# A nanobody against a PPOX class F420-dependent oxidoreductase

A surface that mixes exposed nonpolar groups with charges sets a binder two tasks: to cover the former, and to supply polar partners for whatever it takes out of water. This site on a PPOX class F420-dependent oxidoreductase from Actinomycetota poses both, with proline and aromatic rings close to lysines and arginines. The structures and binding outcomes described here are all computed, with no affinity measurements behind them.

Target sequence: MPSIDTDIATLSRSRYAVLRTYRRDGSPVDTPIWFVIEGRTALFRTKIGPKTRRLQARGDVQLTACDHRGTPQGAAVPGRARMLSGDEAQHGNTTLHRRYGWQWNIVPLLKIPGVTNVHRELPLREKLRRARHRGLWPDSAIVAVDL

Starting nanobody: QVQLQESGGGLVQAGGSLTLSCAVSGLPFGLYPMGWFRQAPGKEREFVAAITRNGGSTYYTDSVKGRFTISRDNAKNTVFLQMNSLKPEDTAVYYCAASDESDYRTRRPADDYDYWGQGTQVTVSS

Predicted structure:
């Protein structure tokens, strides 16, 4: 039988996962995340909104590693999500920024035809400030999933 | 780089048809619910249609039900909007969008979509 360590190794080789969260009535909602594994914890950043409200209401989740096409790469791994704050959130943000920061902060500042903005509504000055300072954005949250 | 590129817009007579396409790259397309929005001059961007990541459910604003069909081809990383029985009121810039946070029930506010195309103009003349 595969162990949890084998499942974590599989997740570590992937950039993407489907995160299964649950509505109050128990029905599942599957959404994509871009994550990093740190020990036995998966970290991801997400915009504050429906996903974070579901996580605050109910912390049990499942992660399924996926390739760039969305094809599952392994079994769903159960976990418990927690919203990070303070120093923990800053650490998580730094870890994620190291891996994905150019996609989150630099690309939206470039006016390249066909390139989309992650945060289209932010003024350019604020985007530049966020790109330069790498702090946790106030409209974002860092989530840890303990596996 | 995430790119959403709309195409297929143009000028069409009332009663006519157009098919819009949106080619998506730079994200694992099969994980993302997709939507179409439109914005007429002087108006706010409004929801038109949405489709779940696997295509199992579709949703439409009332004014386009029965005339517009959203679909997707995950092998080609493309989402489509078939627009039939076009009216002058359908004149707008049409945007495709992808969401990693969408609750895809009956209303799809634009704030739930994280990636947007640059838009394609649809003009319906009488």
């Amino acid at each position: 039988m595969p162990s949890i360590d084998t499942d974590i190794a599989t997740l570590s080789r992937s950039r993407y996962a489907v995160l299964r969260t649950y509505r109050r009535d128990g029905s599942p909602v599957d959404t994509p995340i871009w994550f990093v594994i740190e020990g036995r914890t998966a970290l991801f950043r997400t915009k504050i909104g429906p996903k974070t409200r579901r996580l605050q209401a109910r912390g049990d989740v499942q992660l399924t590693a996926c390739d760039h096409r969305g094809t599952p790469q392994g079994a769903a791994v159960p976990g418990r999500a927690r919203m990070l704050s303070g120093d923990e959130a800053q650490h998580g943000n730094t870890t994620l920024h190291r891996r994905y920061g150019w996609q989150w902060n630099i690309v939206p500042l470039l006016k390249i035809p066909g390139v989309t903005n992650v945060h289209r509504e932010l003024p350019l000055r604020e985007k530049l400030r966020r790109a330069r300072h790498r702090g946790l954005w106030p409209d974002s949250a860092i989530v840890a999933v303990d596996l | 780089q995430v790119q959403l590129q709309e195409s297929g817009g143009g000028l069409v007579q009332a009663g006519g048809s157009l098919t819009l396409s949106c080619a998506v790259s730079g994200l694992p397309f099969g994980l993302y619910p997709m939507g179409w929005f439109r914005q007429a001059p002087g108006k706010e961007r409004e929801f038109v249609a949405a489709i779940t990541r696997n295509g199992g459910s579709t949703y439409y604003t009332d004014s386009v039900k029965g005339r517009f069909t959203i679909s997707r081809d995950n092998a080609k990383n493309t989402v489509f909007l078939q627009m039939n029985s076009l009216k002058p009121e359908d004149t707008a810039v049409y945007y495709c969008a992808a969401s990693d946070e969408s609750d895809y029930r009956t209303r799809r506010p634009a704030d739930d979509y994280d990636y947007w195309g640059q838009g394609t103009q649809v003009t319906v003349s009488s």

Numbering runs sequentially along each chain rather than following an antibody scheme. All edits are in the binder, and each variant is made from and compared with the working design, the best one so far.

## The aromatic contact and the end of CDR3

With Y32D/D112S/Y113I, predicted affinity decreases sharply. In the starting design, binder Y32 in CDR1 rests on target P32 and hydrogen-bonds to target W34, while CDR3 residues 112 and 113 only graze the target around K47. The variant yields no reliable pose. Exchanging a ring for a short carboxylate plausibly removes useful packing, though the other edits may contribute.

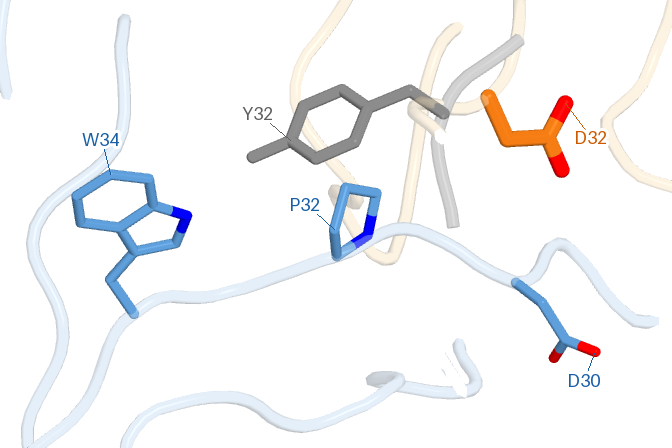
Y32D near target D30, P32 and W34, with the variant laid onto the earlier pose and the old side chain gray, the new one orange and target residues blue. Throughout, dashed lines are the polar contacts of just the one model drawn; only those that persist from model to model count as bonds in the text.

S57T/D114S/Y115R is a better predicted binder and becomes the working design. Position 57 in CDR2 makes no lasting contact with either side chain. Binder S114 gives up the aspartate's salt bridge to target K47, and position 115 trades a glancing contact with target T116 and N117 for one with W34. The pose shifts, and these contacts do not explain the gain.

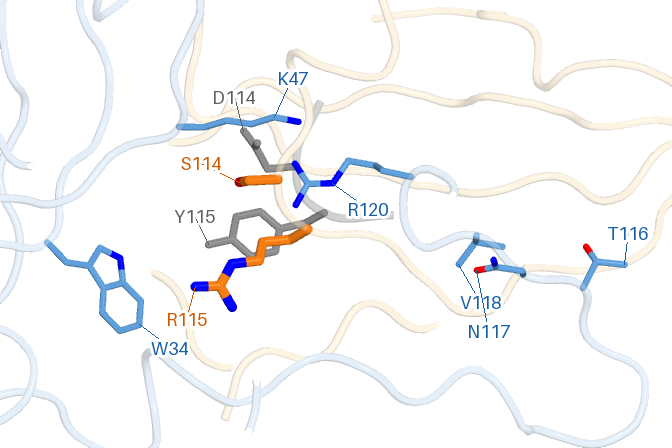
D114S and Y115R with target W34, K47, T116 and N117.

## CDR1 and the target's R69 loop

G30L is expected to help, and it is carried forward. The glycine hardly reaches target R69, whereas the leucine lies against R69 and G70 and forms a main-chain hydrogen bond with R69. Binder F29 also bonds to that backbone and binder P28 gains contact with R69, although binder D100 loses its packing on target P32. Leucine probably both adds nonpolar surface and steadies a loop that glycine leaves flexible.

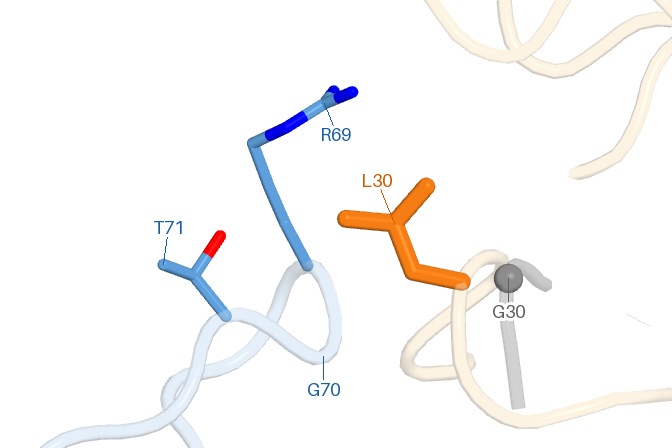
G30L beside target R69, G70 and T71.

L31F/D100S/D111Y is a much poorer predicted binder. Binder L31 sits among target V18, P32, C66 and G70, while in CDR3, D100 and D111 make hydrogen bonds involving backbone with target K51 and K47, respectively. No dependable pose remains. Phenylalanine may crowd the leucine's niche, but the variant also removes acidic groups near lysines, so the cause is unresolved.

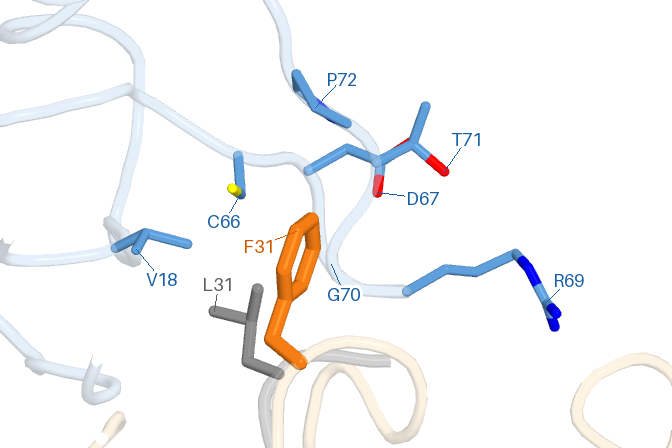
L31F near target V18, C66 and G70, with the variant laid onto the earlier pose.

F29P/L30F/R105K is predicted to be strongly deleterious. Binder F29 and L30 hold the main-chain bonds to target R69. Binder R105, in CDR3, lies against the like-charged target R23, forms a salt bridge with D25 and hydrogen-bonds to S27. The variant has no well-defined placement. Proline lacks an amide hydrogen and restricts the backbone, which could disturb the loop pairing, but it is not tested alone.

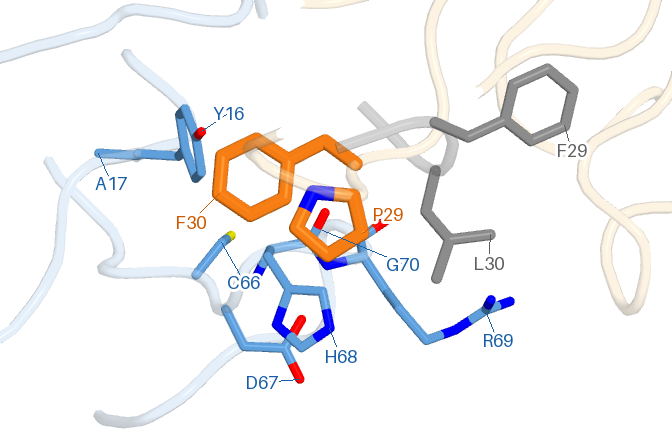
F29P and L30F near target H68, R69 and G70, with the variant laid onto the earlier pose.

## CDR3 and the charged patches

S114D is predicted to be neutral, so the working design keeps serine. Where the serine has no steady partner, the restored aspartate leans on target K47. Binder D100 gains packing on target P32, a hydrogen bond to T46 and a salt bridge to K51, while binder R105 loses its bond to target S27. The added contacts bring no net benefit, which also suggests that removing this aspartate was not what drove the earlier gain.

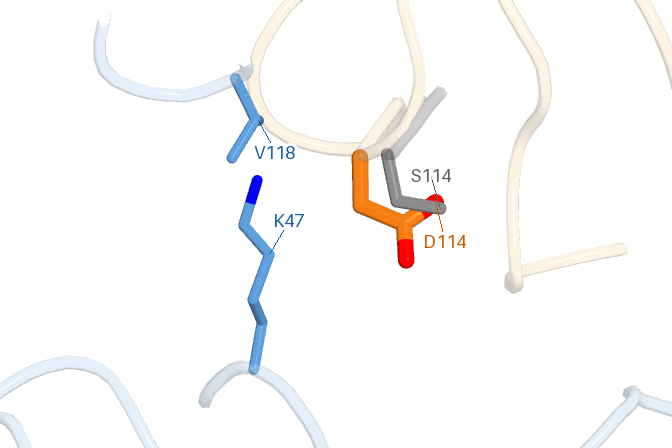
S114D with target K47 and V118.

L30D/R105Q/R115W is expected to hurt badly. It replaces the leucine covering target R69 and G70, removes the charge paired with target D25, and puts a bulky indole where binder R115 only brushes target W34, Q103 and W104. No credible pose emerges. An aspartate near R69 might look attractive, but it offers little of leucine's nonpolar surface, one of several possible reasons for the loss.

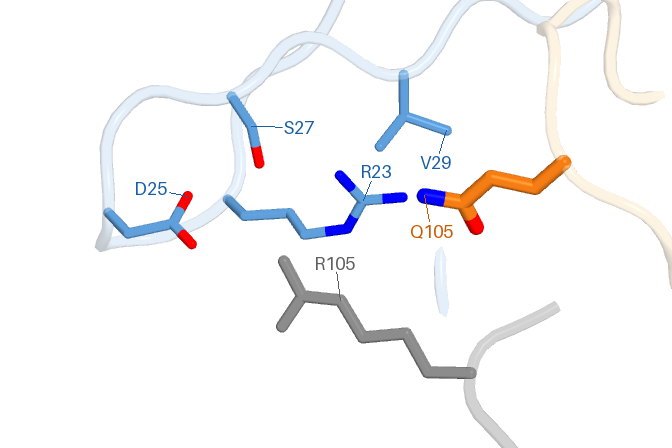
R105Q near target R23, D25 and S27, with the variant laid onto the earlier pose.

Predicted affinity also decreases steeply with L30D/E101Q/R105N. In the working design, binder E101 rests on target P50, hydrogen-bonds to the K51 backbone and forms a salt bridge with R54. Amides at binder positions 101 and 105 can hydrogen-bond but cannot form ion pairs. The new pose is uncertain, and with L30D present again, the loss cannot be assigned to those charges alone.

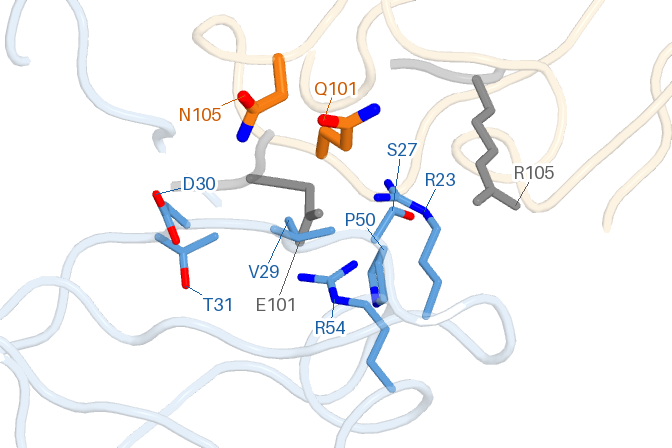
E101Q and R105N with target R23, S27, P50 and R54.

D112Q leaves predicted affinity essentially unchanged and is not adopted. Aspartate and glutamine both merely skim target P50, although the pose moves and binder R105 loses its bond to target S27. The charge at this peripheral position appears dispensable.

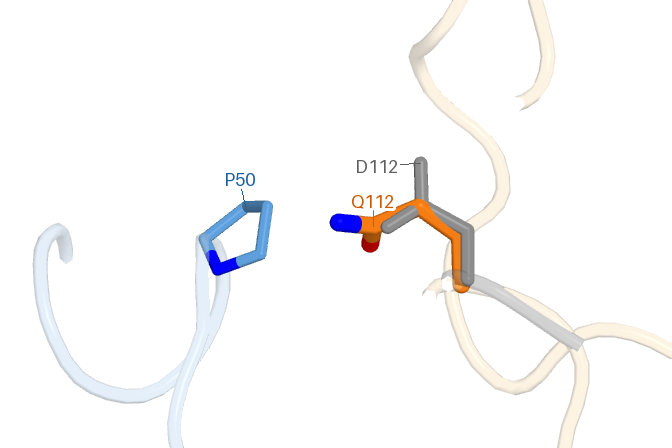
D112Q beside target P50, with the old binder laid onto the new pose.

## The surface around target P32 and K51

D100R/S102R/R105Q is a far poorer predicted binder. Binder D100 is hydrogen-bonded to target K51, and the small S102 to the backbone of target D30. The variant cannot be placed reliably. Long cationic side chains here could bring crowding and repulsion from the lysine, on top of losing the ion pair at binder position 105.

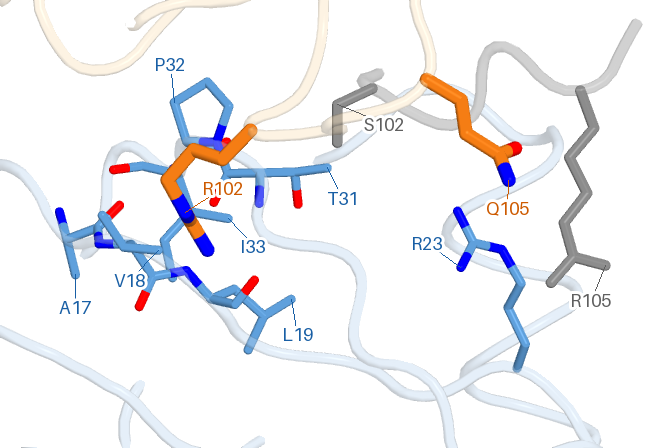
S102R and R105Q near target V18, R23, T31 and P32, with the variant laid onto the earlier pose.

D100I alone is predicted to be severely deleterious. In the working design, the aspartate's link to target K51 is a hydrogen bond involving backbone, yet changing only the side chain leaves no trustworthy pose. A branched hydrocarbon may distort the loop or sit badly beside target T46 and K51. A need for a compact acid would also fit the variants carrying serine or arginine here.

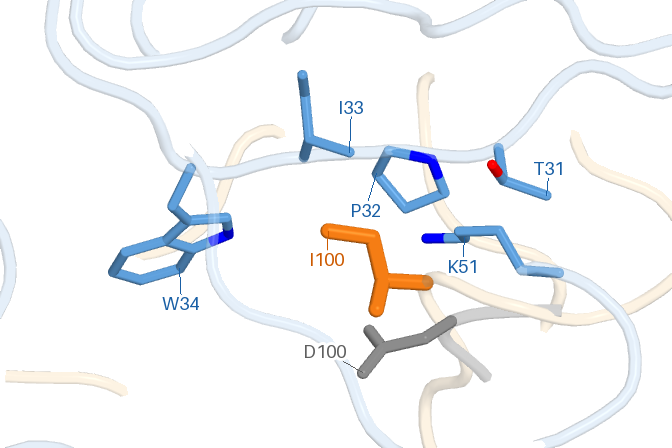
D100I near target P32, W34 and K51, with the variant laid onto the earlier pose.

Y32R, also made alone, is expected to hurt greatly. The binder's tyrosine combines a flat face against target P32 with a hydrogen bond to W34, and the arginine variant finds no settled pose. Since the variant carrying aspartate here also fares poorly, the likely requirement is a neutral aromatic ring with a polar tip, which neither charged residue supplies.

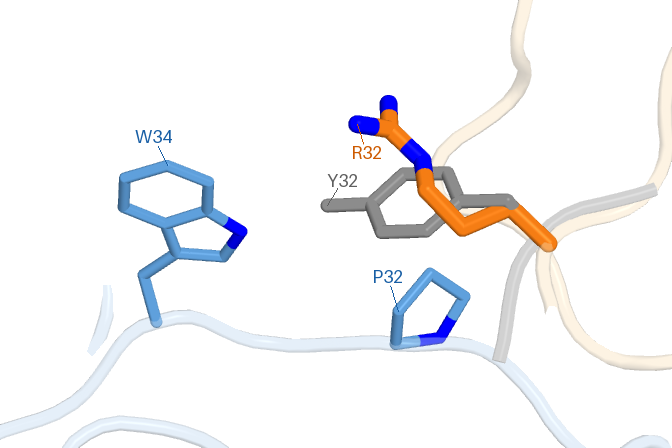
Y32R near target P32 and W34, with the variant laid onto the earlier pose.

With L31V/D112Q/S114D, predicted affinity increases, and this becomes the working design. Binder V31 keeps the leucine's contacts with target V18, P32 and G70 but no longer reaches C66. Binder Q112 now packs against target P50, and D114 against K47. Binder D100 again engages target P32 and T46 and forms its salt bridge to K51. Meanwhile binder P28 leaves target R69, and binder R53 loses its salt bridge to target D30. Because D112Q and S114D are each predicted to be neutral alone, the smaller valine may let the loops seat better, although the benefit could require the combination.

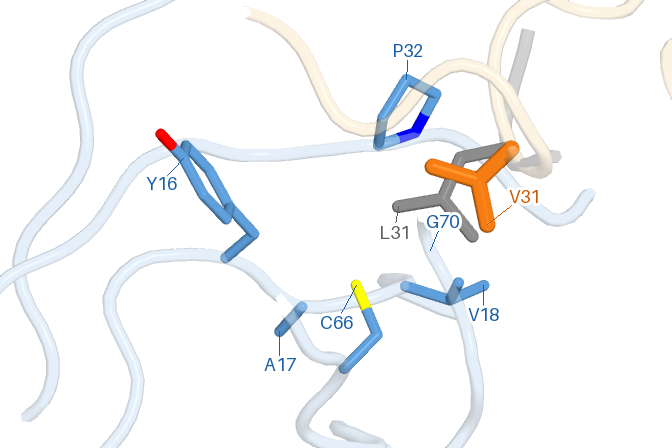
L31V among target V18, P32, C66 and G70.

## The rim and the length of CDR3

N54R/R107G/R115Y is a poorer predicted binder. Binder positions 54 and 107 have no persistent target contact before or after. The restored Y115 lies against target T116 and V118, where arginine only grazes W34 and Q103. Salt bridges also return between binder R53 and target D30, and between binder D114 and target K47. These added contacts do not account for the decline, which might instead involve loop conformation.

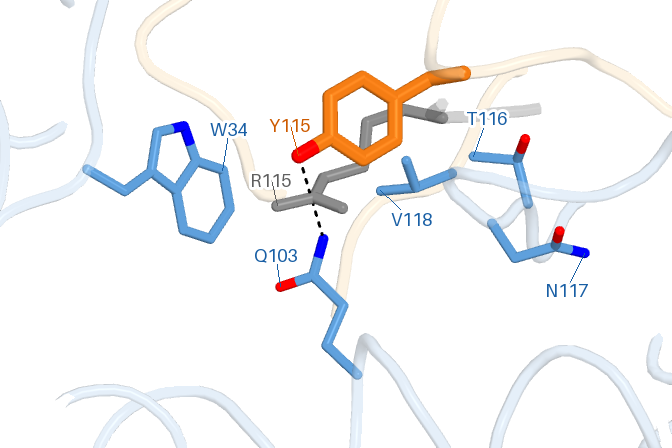
R115Y with target W34, Q103, T116 and V118.

E101Y/S102G/Y113R is predicted to be highly deleterious. It removes the carboxylate paired with target R54 and the hydroxyl near the backbone of target D30. It also places a cation at binder position 113, where tyrosine makes a hydrogen bond involving backbone with target K47. No convincing pose results. Lost ion pairing, greater flexibility and repulsion are all possible causes.

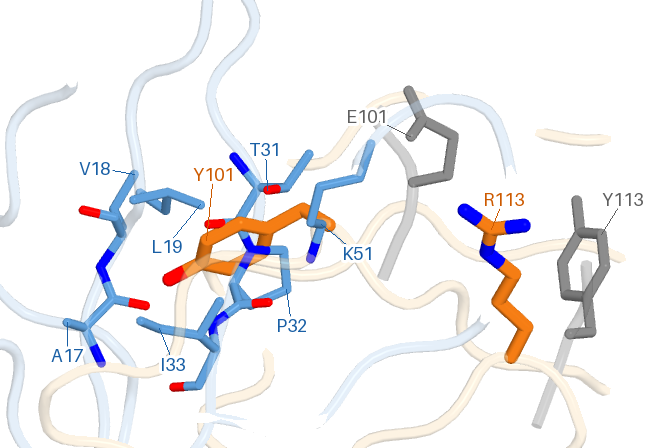
E101Y and Y113R with target T31, P32 and K51, with the variant laid onto the earlier pose.

## What the site favors

The best design overall is the one produced by L31V/D112Q/S114D. It differs from the start by G30L/L31V/S57T/D112Q/Y115R, with position 114 back at aspartate. It is a far better predicted binder than the starting nanobody, and its interface is modelled with confidence.

Final sequence: QVQLQESGGGLVQAGGSLTLSCAVSGLPFLVYPMGWFRQAPGKEREFVAAITRNGGTTYYTDSVKGRFTISRDNAKNTVFLQMNSLKPEDTAVYYCAASDESDYRTRRPADQYDRWGQGTQVTVSS

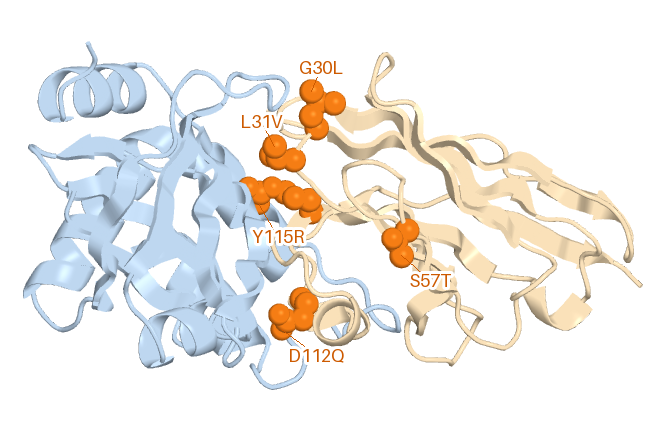
The final complex, with the target pale blue, the binder pale orange and side chains that differ from the start shown as orange spheres.

In CDR1, the predictions favor leucine at 30 over target R69 and G70, with main-chain pairing from binder positions 29 and 30. They favor a modest aliphatic residue at 31 against target V18 and P32, and tyrosine at 32 spanning target P32 and W34.

In CDR3, they favor aspartate at 100 beside target T46 and K51. On evidence from combined edits only, they also favor keeping E101 for target R54 and S102 for the backbone of target D30, along with the hydrogen bonds from binder D111 and Y113 to target K47. Binder positions 112 and 114 tolerate either an acid or the neutral polar residue tried.

The clearest things to avoid are arginine at binder position 32 and isoleucine at 100. Proline at 29, aspartate at 30, phenylalanine at 30 or 31 and replacements of R105 are suspect, though never isolated. Extra contacts or salt bridges at the rim do not by themselves make a better predicted binder.